# Nanobody variants against an alphaproteobacterial cell wall-binding protein

An arginine, with its long hydrocarbon stem and charged tip, stood out among the alanines and leucines of a largely helical site on the target, a cell wall-binding protein from Alphaproteobacteria. All structures and binding effects described here were computed and would need experiments to confirm them.

Target sequence: MSLRDRYEAAVRGLTDRVAALRCAGLPPEAIARTVHAERRRLALLYKSLTPEPYRSRIAARTIRVYGNPQGPSIAFLRAQGKTWEAIIEGATRPGPPVGLDAEER

Starting nanobody: QVQLVESGGGVVQPGRSLRLSCAASGFLVNVLLNGWYRQAPGKQRELVASIIVSDGIKNYADSVKGRFTISRDNSKNTMYLQMNSLKPEDTAVYYCATLGKEPGGTRDGLHWGQGTQVTVSS

Co-folded model of the target and the binder:
């Protein structure tokens, strides 16, 4: 399984976490903040495992697009008009980070 | 297996305070959330307060905001619920809970204590 495949599988696992948090009774804002933070940690972890020069390219693009190396903040997403449910959906949707596609098969 | 034991419940007059404690023992693997729930007679168990383990973010039911505070002791496997300005509608059995995975498990599940009674009456 490639590094990208492992990342996307971990991201799909967040759907189960959302279901568990809903069953625990948390409101959408609390769920969104939780799974968004976990999505950012996964992105940083899998970026750290990416070999150079791709790691540096991903970091530079992330800073250029979002203004920080961790990817979009909650504040950034809310400023774009995202609802809490949209943030939850975005945090759980698999998608390739730039540069991870080039490797690892 | 995780074991949760609540203490600190009792009978108090309206306007008074209580502090509930929850001591955890056993295995806590990949814990996502610690929380306090309550169940009044004839009602469904409801989430009262929670704390997300990874970032310390707290959430409270609207009925207790400003009156109840959840906290954890980082040096102990213990969490607390400080309940101020108690009202008769706060009367319930209070349960501590942990959301996490069993060792070797793949899904998050809620793990419950046996509960402690809180009664607020004049």
């Amino acid at each position: 399984m490639s590094l990208r495949d492992r990342y996307e599988a971990a991201v799909r696992g967040l759907t189960d976490r959302v279901a568990a948090l809903r069953c625990a009774g948390l409101p959408p804002e609390a769920i969104a903040r939780t799974v968004h933070a976990e999505r950012r940690r996964l992105a940083l972890l899998y970026k750290s495992l990416t070999p150079e020069p791709y790691r540096s390219r991903i970091a530079a693009r992330t800073i250029r697009v979002y203004g920080n190396p961790q990817g979009p903040s909650i504040a950034f997403l809310r400023a774009q008009g995202k609802t809490w449910e949209a943030i939850i959906e975005g945090a759980t949707r698999p998608g390739p980070p730039v540069g991870l596609d080039a490797e690892e098969r | 297996q995780v074991q949760l034991v609540e203490s600190g419940g009792g009978v108090v007059q309206p306007g008074r305070s209580l502090r509930l404690s929850c001591a955890a023992s056993g295995f806590l693997v990949n814990v996502l959330l610690n929380g306090w729930y309550r169940q009044a007679p004839g009602k469904q168990r409801e989430l009262v307060a929670s704390i997300i383990v990874s970032d310390g973010i707290k959430n409270y039911a609207d009925s207790v905001k400003g009156r109840f505070t959840i906290s954890r002791d980082n040096s102990k496997n213990t969490m607390y619920l400080q309940m101020n300005s108690l009202k008769p509608e706060d009367t319930a059995v209070y349960y501590c809970a942990t959301l996490g995975k069993e060792p070797g498990g793949t899904r998050d599940g809620l793990h419950w204590g046996q509960g402690t009674q809180v009664t607020v009456s004049s």

Numbering runs sequentially along each chain and follows no antibody scheme. At the start, that arginine, target R17, formed a salt bridge with binder D108, hydrogen-bonded to the backbone of binder N30 and lay against binder L32. The nanobody's framework residues Y37 and L47 covered target A24 to L26, where a helix gives way to a loop. Each candidate was compared with the working design, the best one up to that point.

## L to V at position 33

Changing L to V at position 33 in CDR1 was predicted to be neutral. The shorter valine still rested against target L26, apparently doing the same job, and the working design kept leucine.

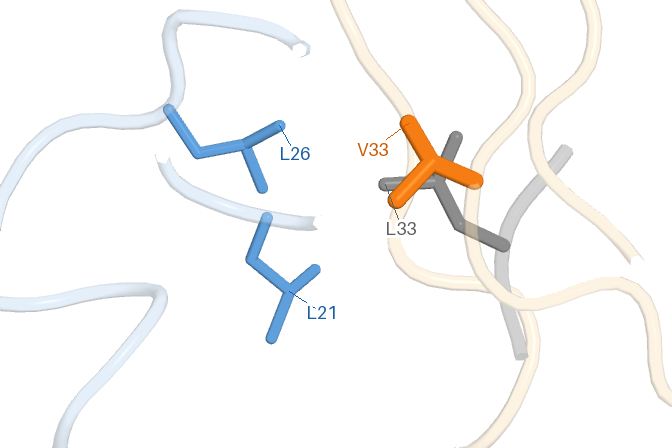
L to V at position 33, with the old side chain gray, the new one orange, and target L21 and L26 blue. Only one of the repeated predictions is pictured each time, with dashes for its possible hydrogen bonds; only those that persist from model to model count as bonds in the text.

## D to W at position 108

The CDR3 mutation D to W at position 108 was predicted to be beneficial. It gave up the salt bridge to target R17 and laid an indole ring across target D16, R17 and A20. Covering this helix surface was probably worth more than an ion pair competing with water. W108 entered the working design.

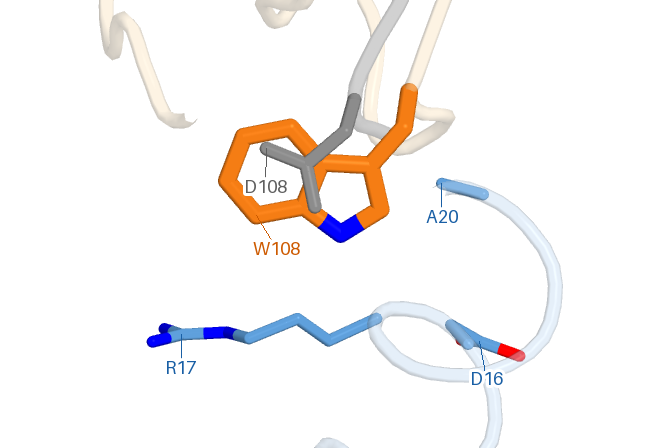
D to W at position 108, beside target D16, R17 and A20.

## L to W at position 32

A strongly deleterious effect was predicted for L to W at position 32 in CDR1. Both side chains contacted target R17 and L21, so the contacts alone did not explain the drop. Tryptophan may have been too bulky for the space, and leucine stayed.

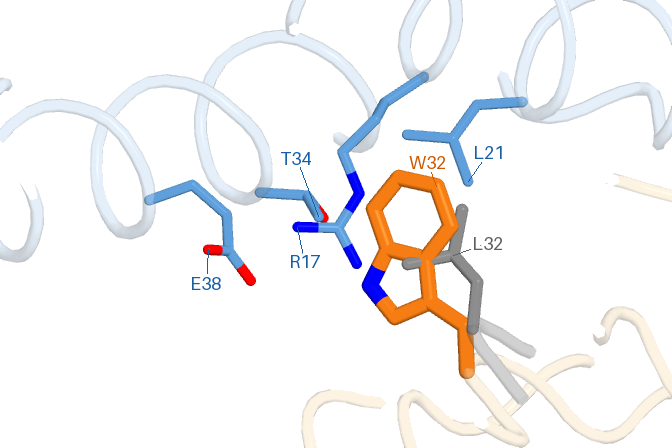
L to W at position 32, with target R17, L21, T34 and E38.

## L to Q at position 32

The candidate with L to Q at position 32 was predicted to be deleterious and was set aside. Glutamine stayed against target R17 and hydrogen-bonded to it, but lost target L21, while binder I52 gained contact with target L26. The new interactions evidently did not repay the loss of a leucine-to-leucine contact.

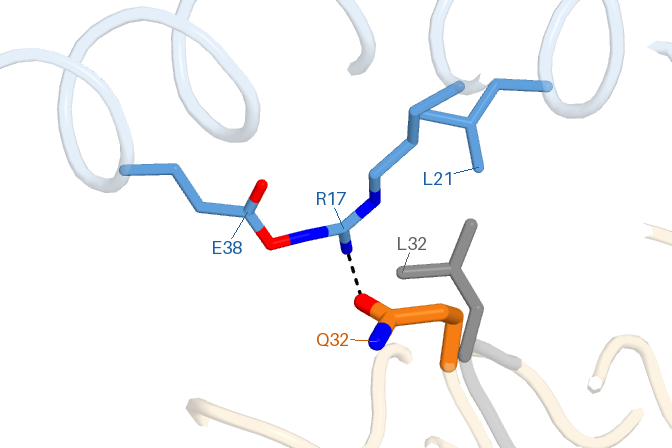
L to Q at position 32, with target R17, L21 and E38.

## L to M at position 110

In CDR3, L to M at position 110 was predicted to be neutral. Leucine sat against target A24, whereas the more flexible methionine only grazed it. The looser contact had no clear cost, and L110 was retained.

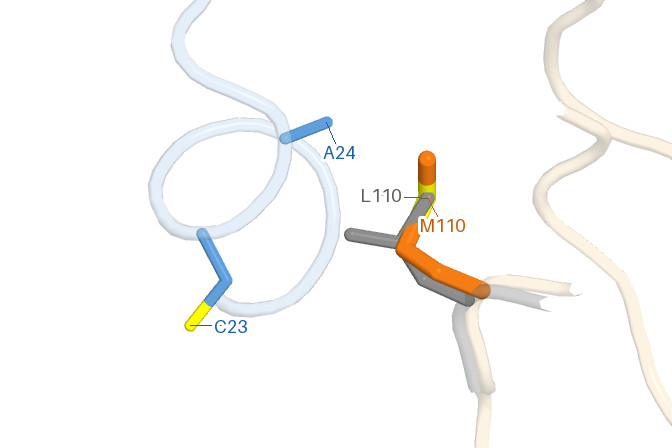
L to M at position 110, near target C23 and A24.

## I to M at position 52

The prediction for I to M at position 52 in CDR2 was neutral. Methionine kept isoleucine's contact with target T34 and also reached target L21. Its greater flexibility may have offset that gain, and I52 remained.

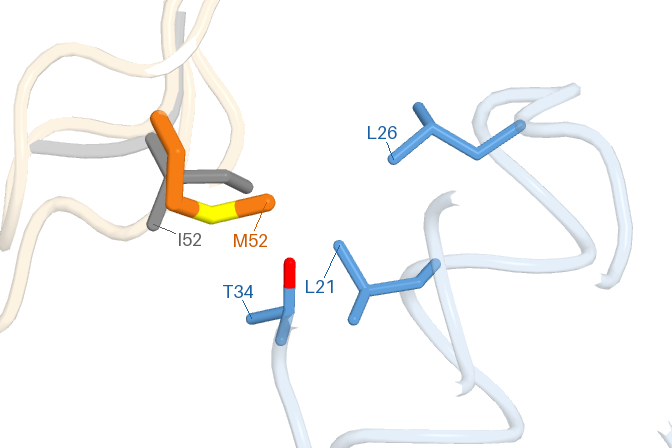
I to M at position 52, with target L21, L26 and T34.

## D to F at position 55

Mutating D to F at position 55 in CDR2 was predicted to be beneficial. Aspartate had made no lasting contact, while phenylalanine lay against target A37, E38 and R41. The ring probably buried the alanine and the hydrocarbon stems of its charged neighbours, and removing an acid near target E38 may also have helped. F55 joined W108 in the working design.

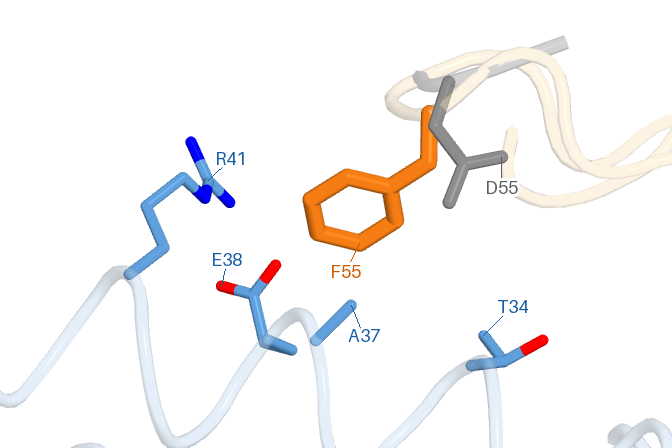
D to F at position 55, beside target T34, A37, E38 and R41.

## L to W at position 110

The mutation L to W at position 110 was predicted to be deleterious. Tryptophan still met target A24, but binder W108 lost its contacts with target D16 and R17. A second large ring in CDR3 seemed to displace the first, and leucine was kept.

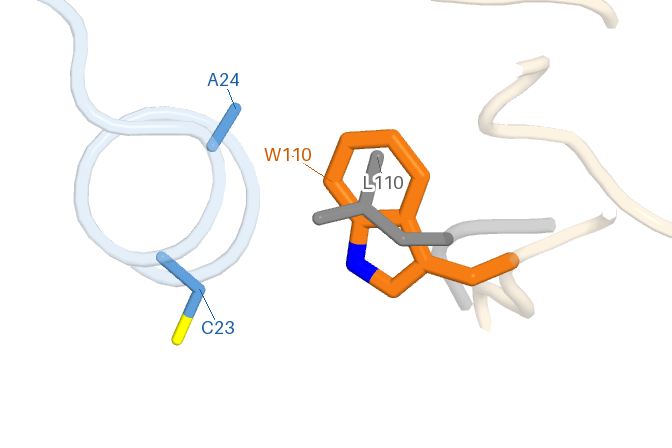
L to W at position 110, near target C23 and A24.

## N to D at position 59

A neutral outcome was predicted for N to D at position 59 in CDR2. These similarly shaped side chains both touched target P27 and A30, suggesting that the added charge mattered little here. N59 stayed.

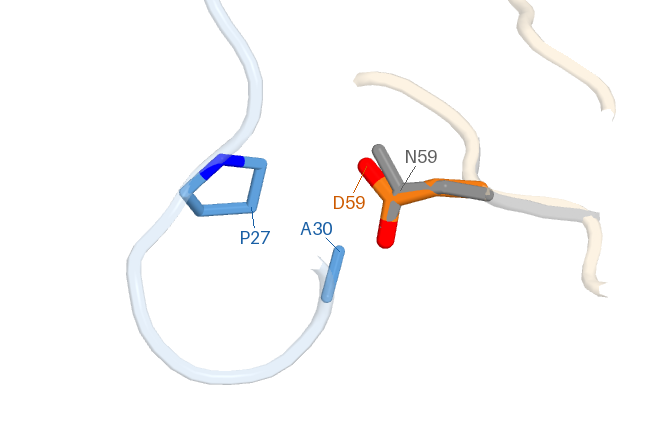
N to D at position 59, with target P27 and A30.

## L to Y at position 99

Changing L to Y at position 99 in CDR3 was predicted to be strongly deleterious. Leucine had rested on target A20, but the tyrosine candidate could not be placed reliably on the target, leaving its contacts unknown. The larger, more polar ring may not have fitted against the helix. The working design kept L99.

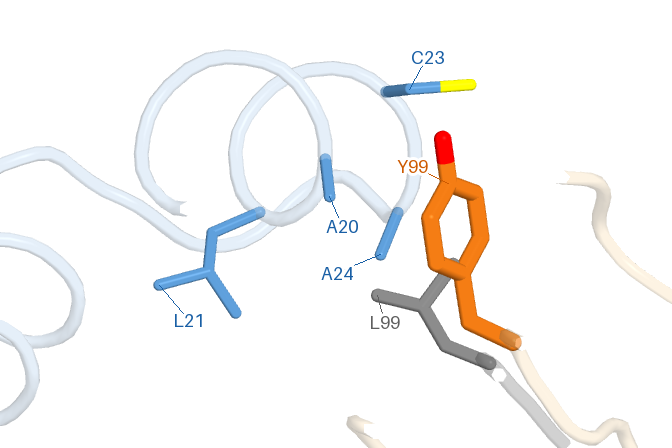
L to Y at position 99, with target A20, L21, C23 and A24.

## V to R at position 29

In CDR1, V to R at position 29 was predicted to be neutral. Neither residue engaged the target consistently, which probably explained why so large a chemical change went unnoticed. Valine remained.

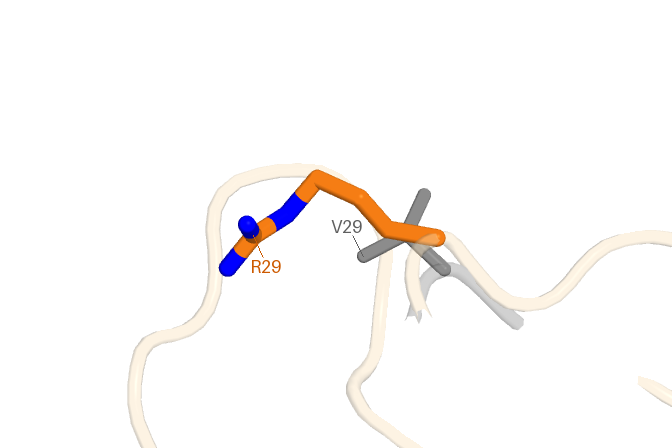
V to R at position 29, with no target residue close enough to draw.

## W to F at position 108

The candidate carrying W to F at position 108 was predicted to be neutral. Phenylalanine covered target D16, R17 and A20 as tryptophan had, implying that an aromatic face mattered more than anything specific to indole. W108 was retained.

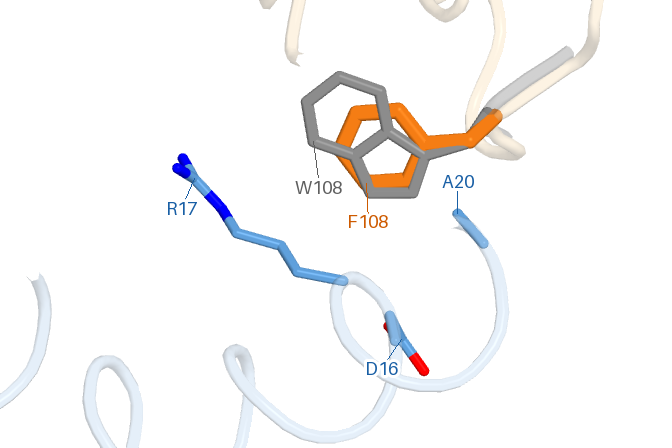
W to F at position 108, beside target D16, R17 and A20.

## S to R at position 54

A beneficial effect was predicted for S to R at position 54 in CDR2. Serine had no stable partner, whereas arginine formed a salt bridge with target E38 and lay along target R41. These gains apparently outweighed the nearby positive charges of target R17 and R41. R54 was carried forward with F55 and W108.

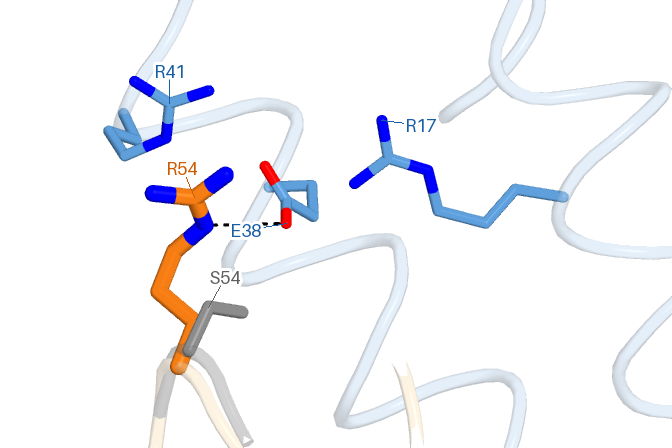
S to R at position 54, among target R17, E38 and R41.

## R to E at position 54

Reversing the charge, R to E at position 54, was predicted to be deleterious. Glutamate lay against target R41 and formed a salt bridge with it, but now faced target E38 with a like charge. Pairing with that acid seemed the more valuable option, and R54 stayed.

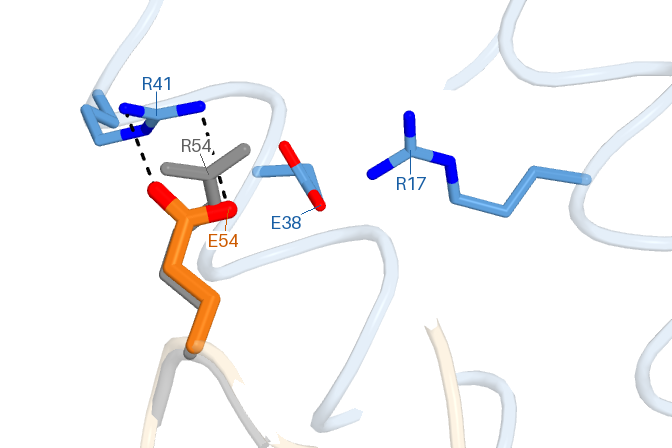
R to E at position 54, among target R17, E38 and R41.

## I to L at position 57

The CDR2 mutation I to L at position 57 was predicted to be neutral. Isoleucine only brushed target R33 and T34 in the working design, and leucine settled more fully against R33. This contact appeared to contribute little, and I57 was kept.

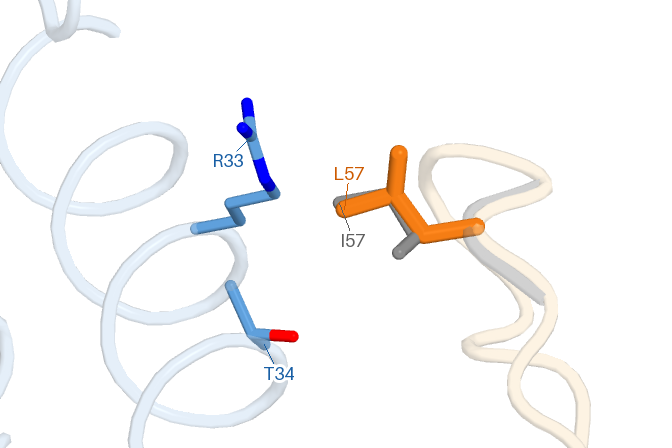
I to L at position 57, near target R33 and T34.

## S to T at position 50

For S to T at position 50 in CDR2, the prediction was neutral. Threonine's extra methyl group firmed up a marginal contact with target L26, but perhaps buried too little surface to matter. Serine remained.

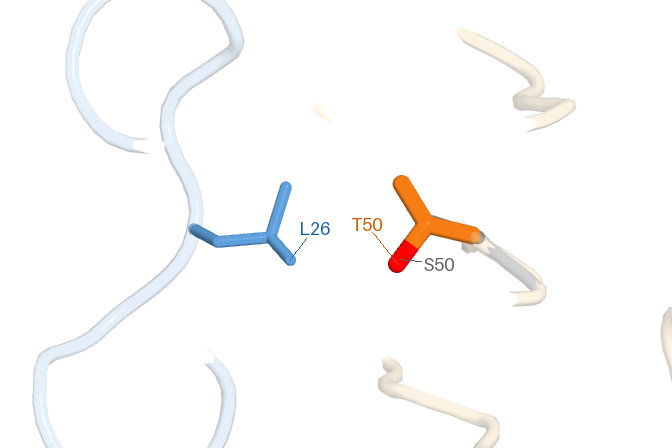
S to T at position 50, beside target L26.

## F to D at position 55

Reverting F to D at position 55 was predicted to be deleterious. The ring's contacts with target A37 and E38 shrank to a glancing touch on A37. Binder R54 also no longer sat near target R17, but any relief from repulsion seemed too small to compensate. F55 was retained.

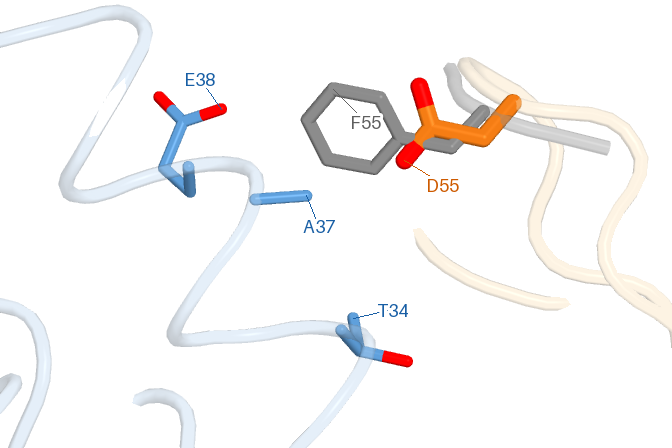
F to D at position 55, with target T34, A37 and E38.

## F to T at position 55

The mutation F to T at position 55 was predicted to be deleterious. Threonine lost target A37 and E38 and found no other lasting contact. Because it is uncharged, the result suggested that phenylalanine helped through its own surface, beyond simply replacing an acid. F55 stayed.

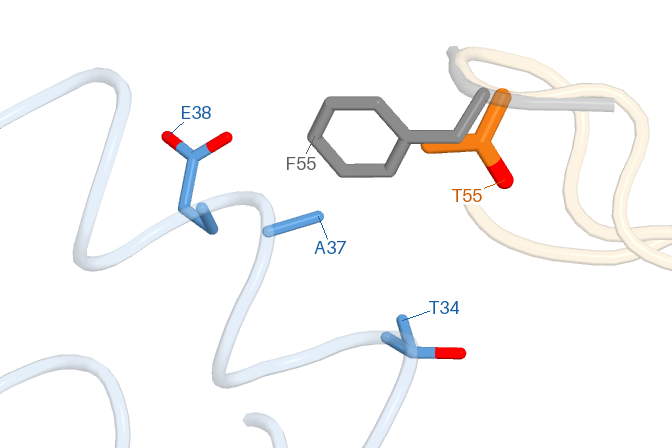
F to T at position 55, with target T34, A37 and E38.

## The design with R54, F55 and W108

The best design overall combined S to R at position 54, D to F at position 55 and D to W at position 108. Together these mutations were predicted to be strongly beneficial relative to the start, and the interface was modelled with confidence.

Final nanobody: QVQLVESGGGVVQPGRSLRLSCAASGFLVNVLLNGWYRQAPGKQRELVASIIVRFGIKNYADSVKGRFTISRDNSKNTMYLQMNSLKPEDTAVYYCATLGKEPGGTRWGLHWGQGTQVTVSS

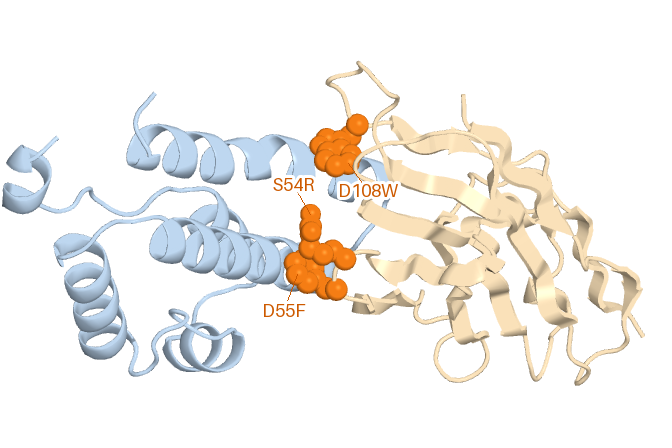
The whole final complex, with the target pale blue, the binder pale orange and the side chains that differ from the start as orange spheres.

## What this target wants from a binder

The predictions favored aromatic faces on the target's helices: tryptophan or phenylalanine at binder position 108 over target D16, R17 and A20, and phenylalanine at position 55 over target A37 and E38. At position 54 they favored arginine, paired with target E38, over serine or glutamate.

Leucine was preferred at binder position 32, against target R17 and L21, and at position 99, against target A20. Binder Y37 and L47 still covered target A24 to L26 but were never varied. Positions 29, 33, 50, 52, 57 and 59 tolerated the substitutions tried without gain, as position 110 did methionine.

The predictions argued most strongly against large aromatics at binder positions 32 and 99. They also disfavored tryptophan at 110, glutamine at 32 and small polar residues at 55. Rings were favored where they covered additional helix surface, and disfavored where they replaced a leucine already seated on the target.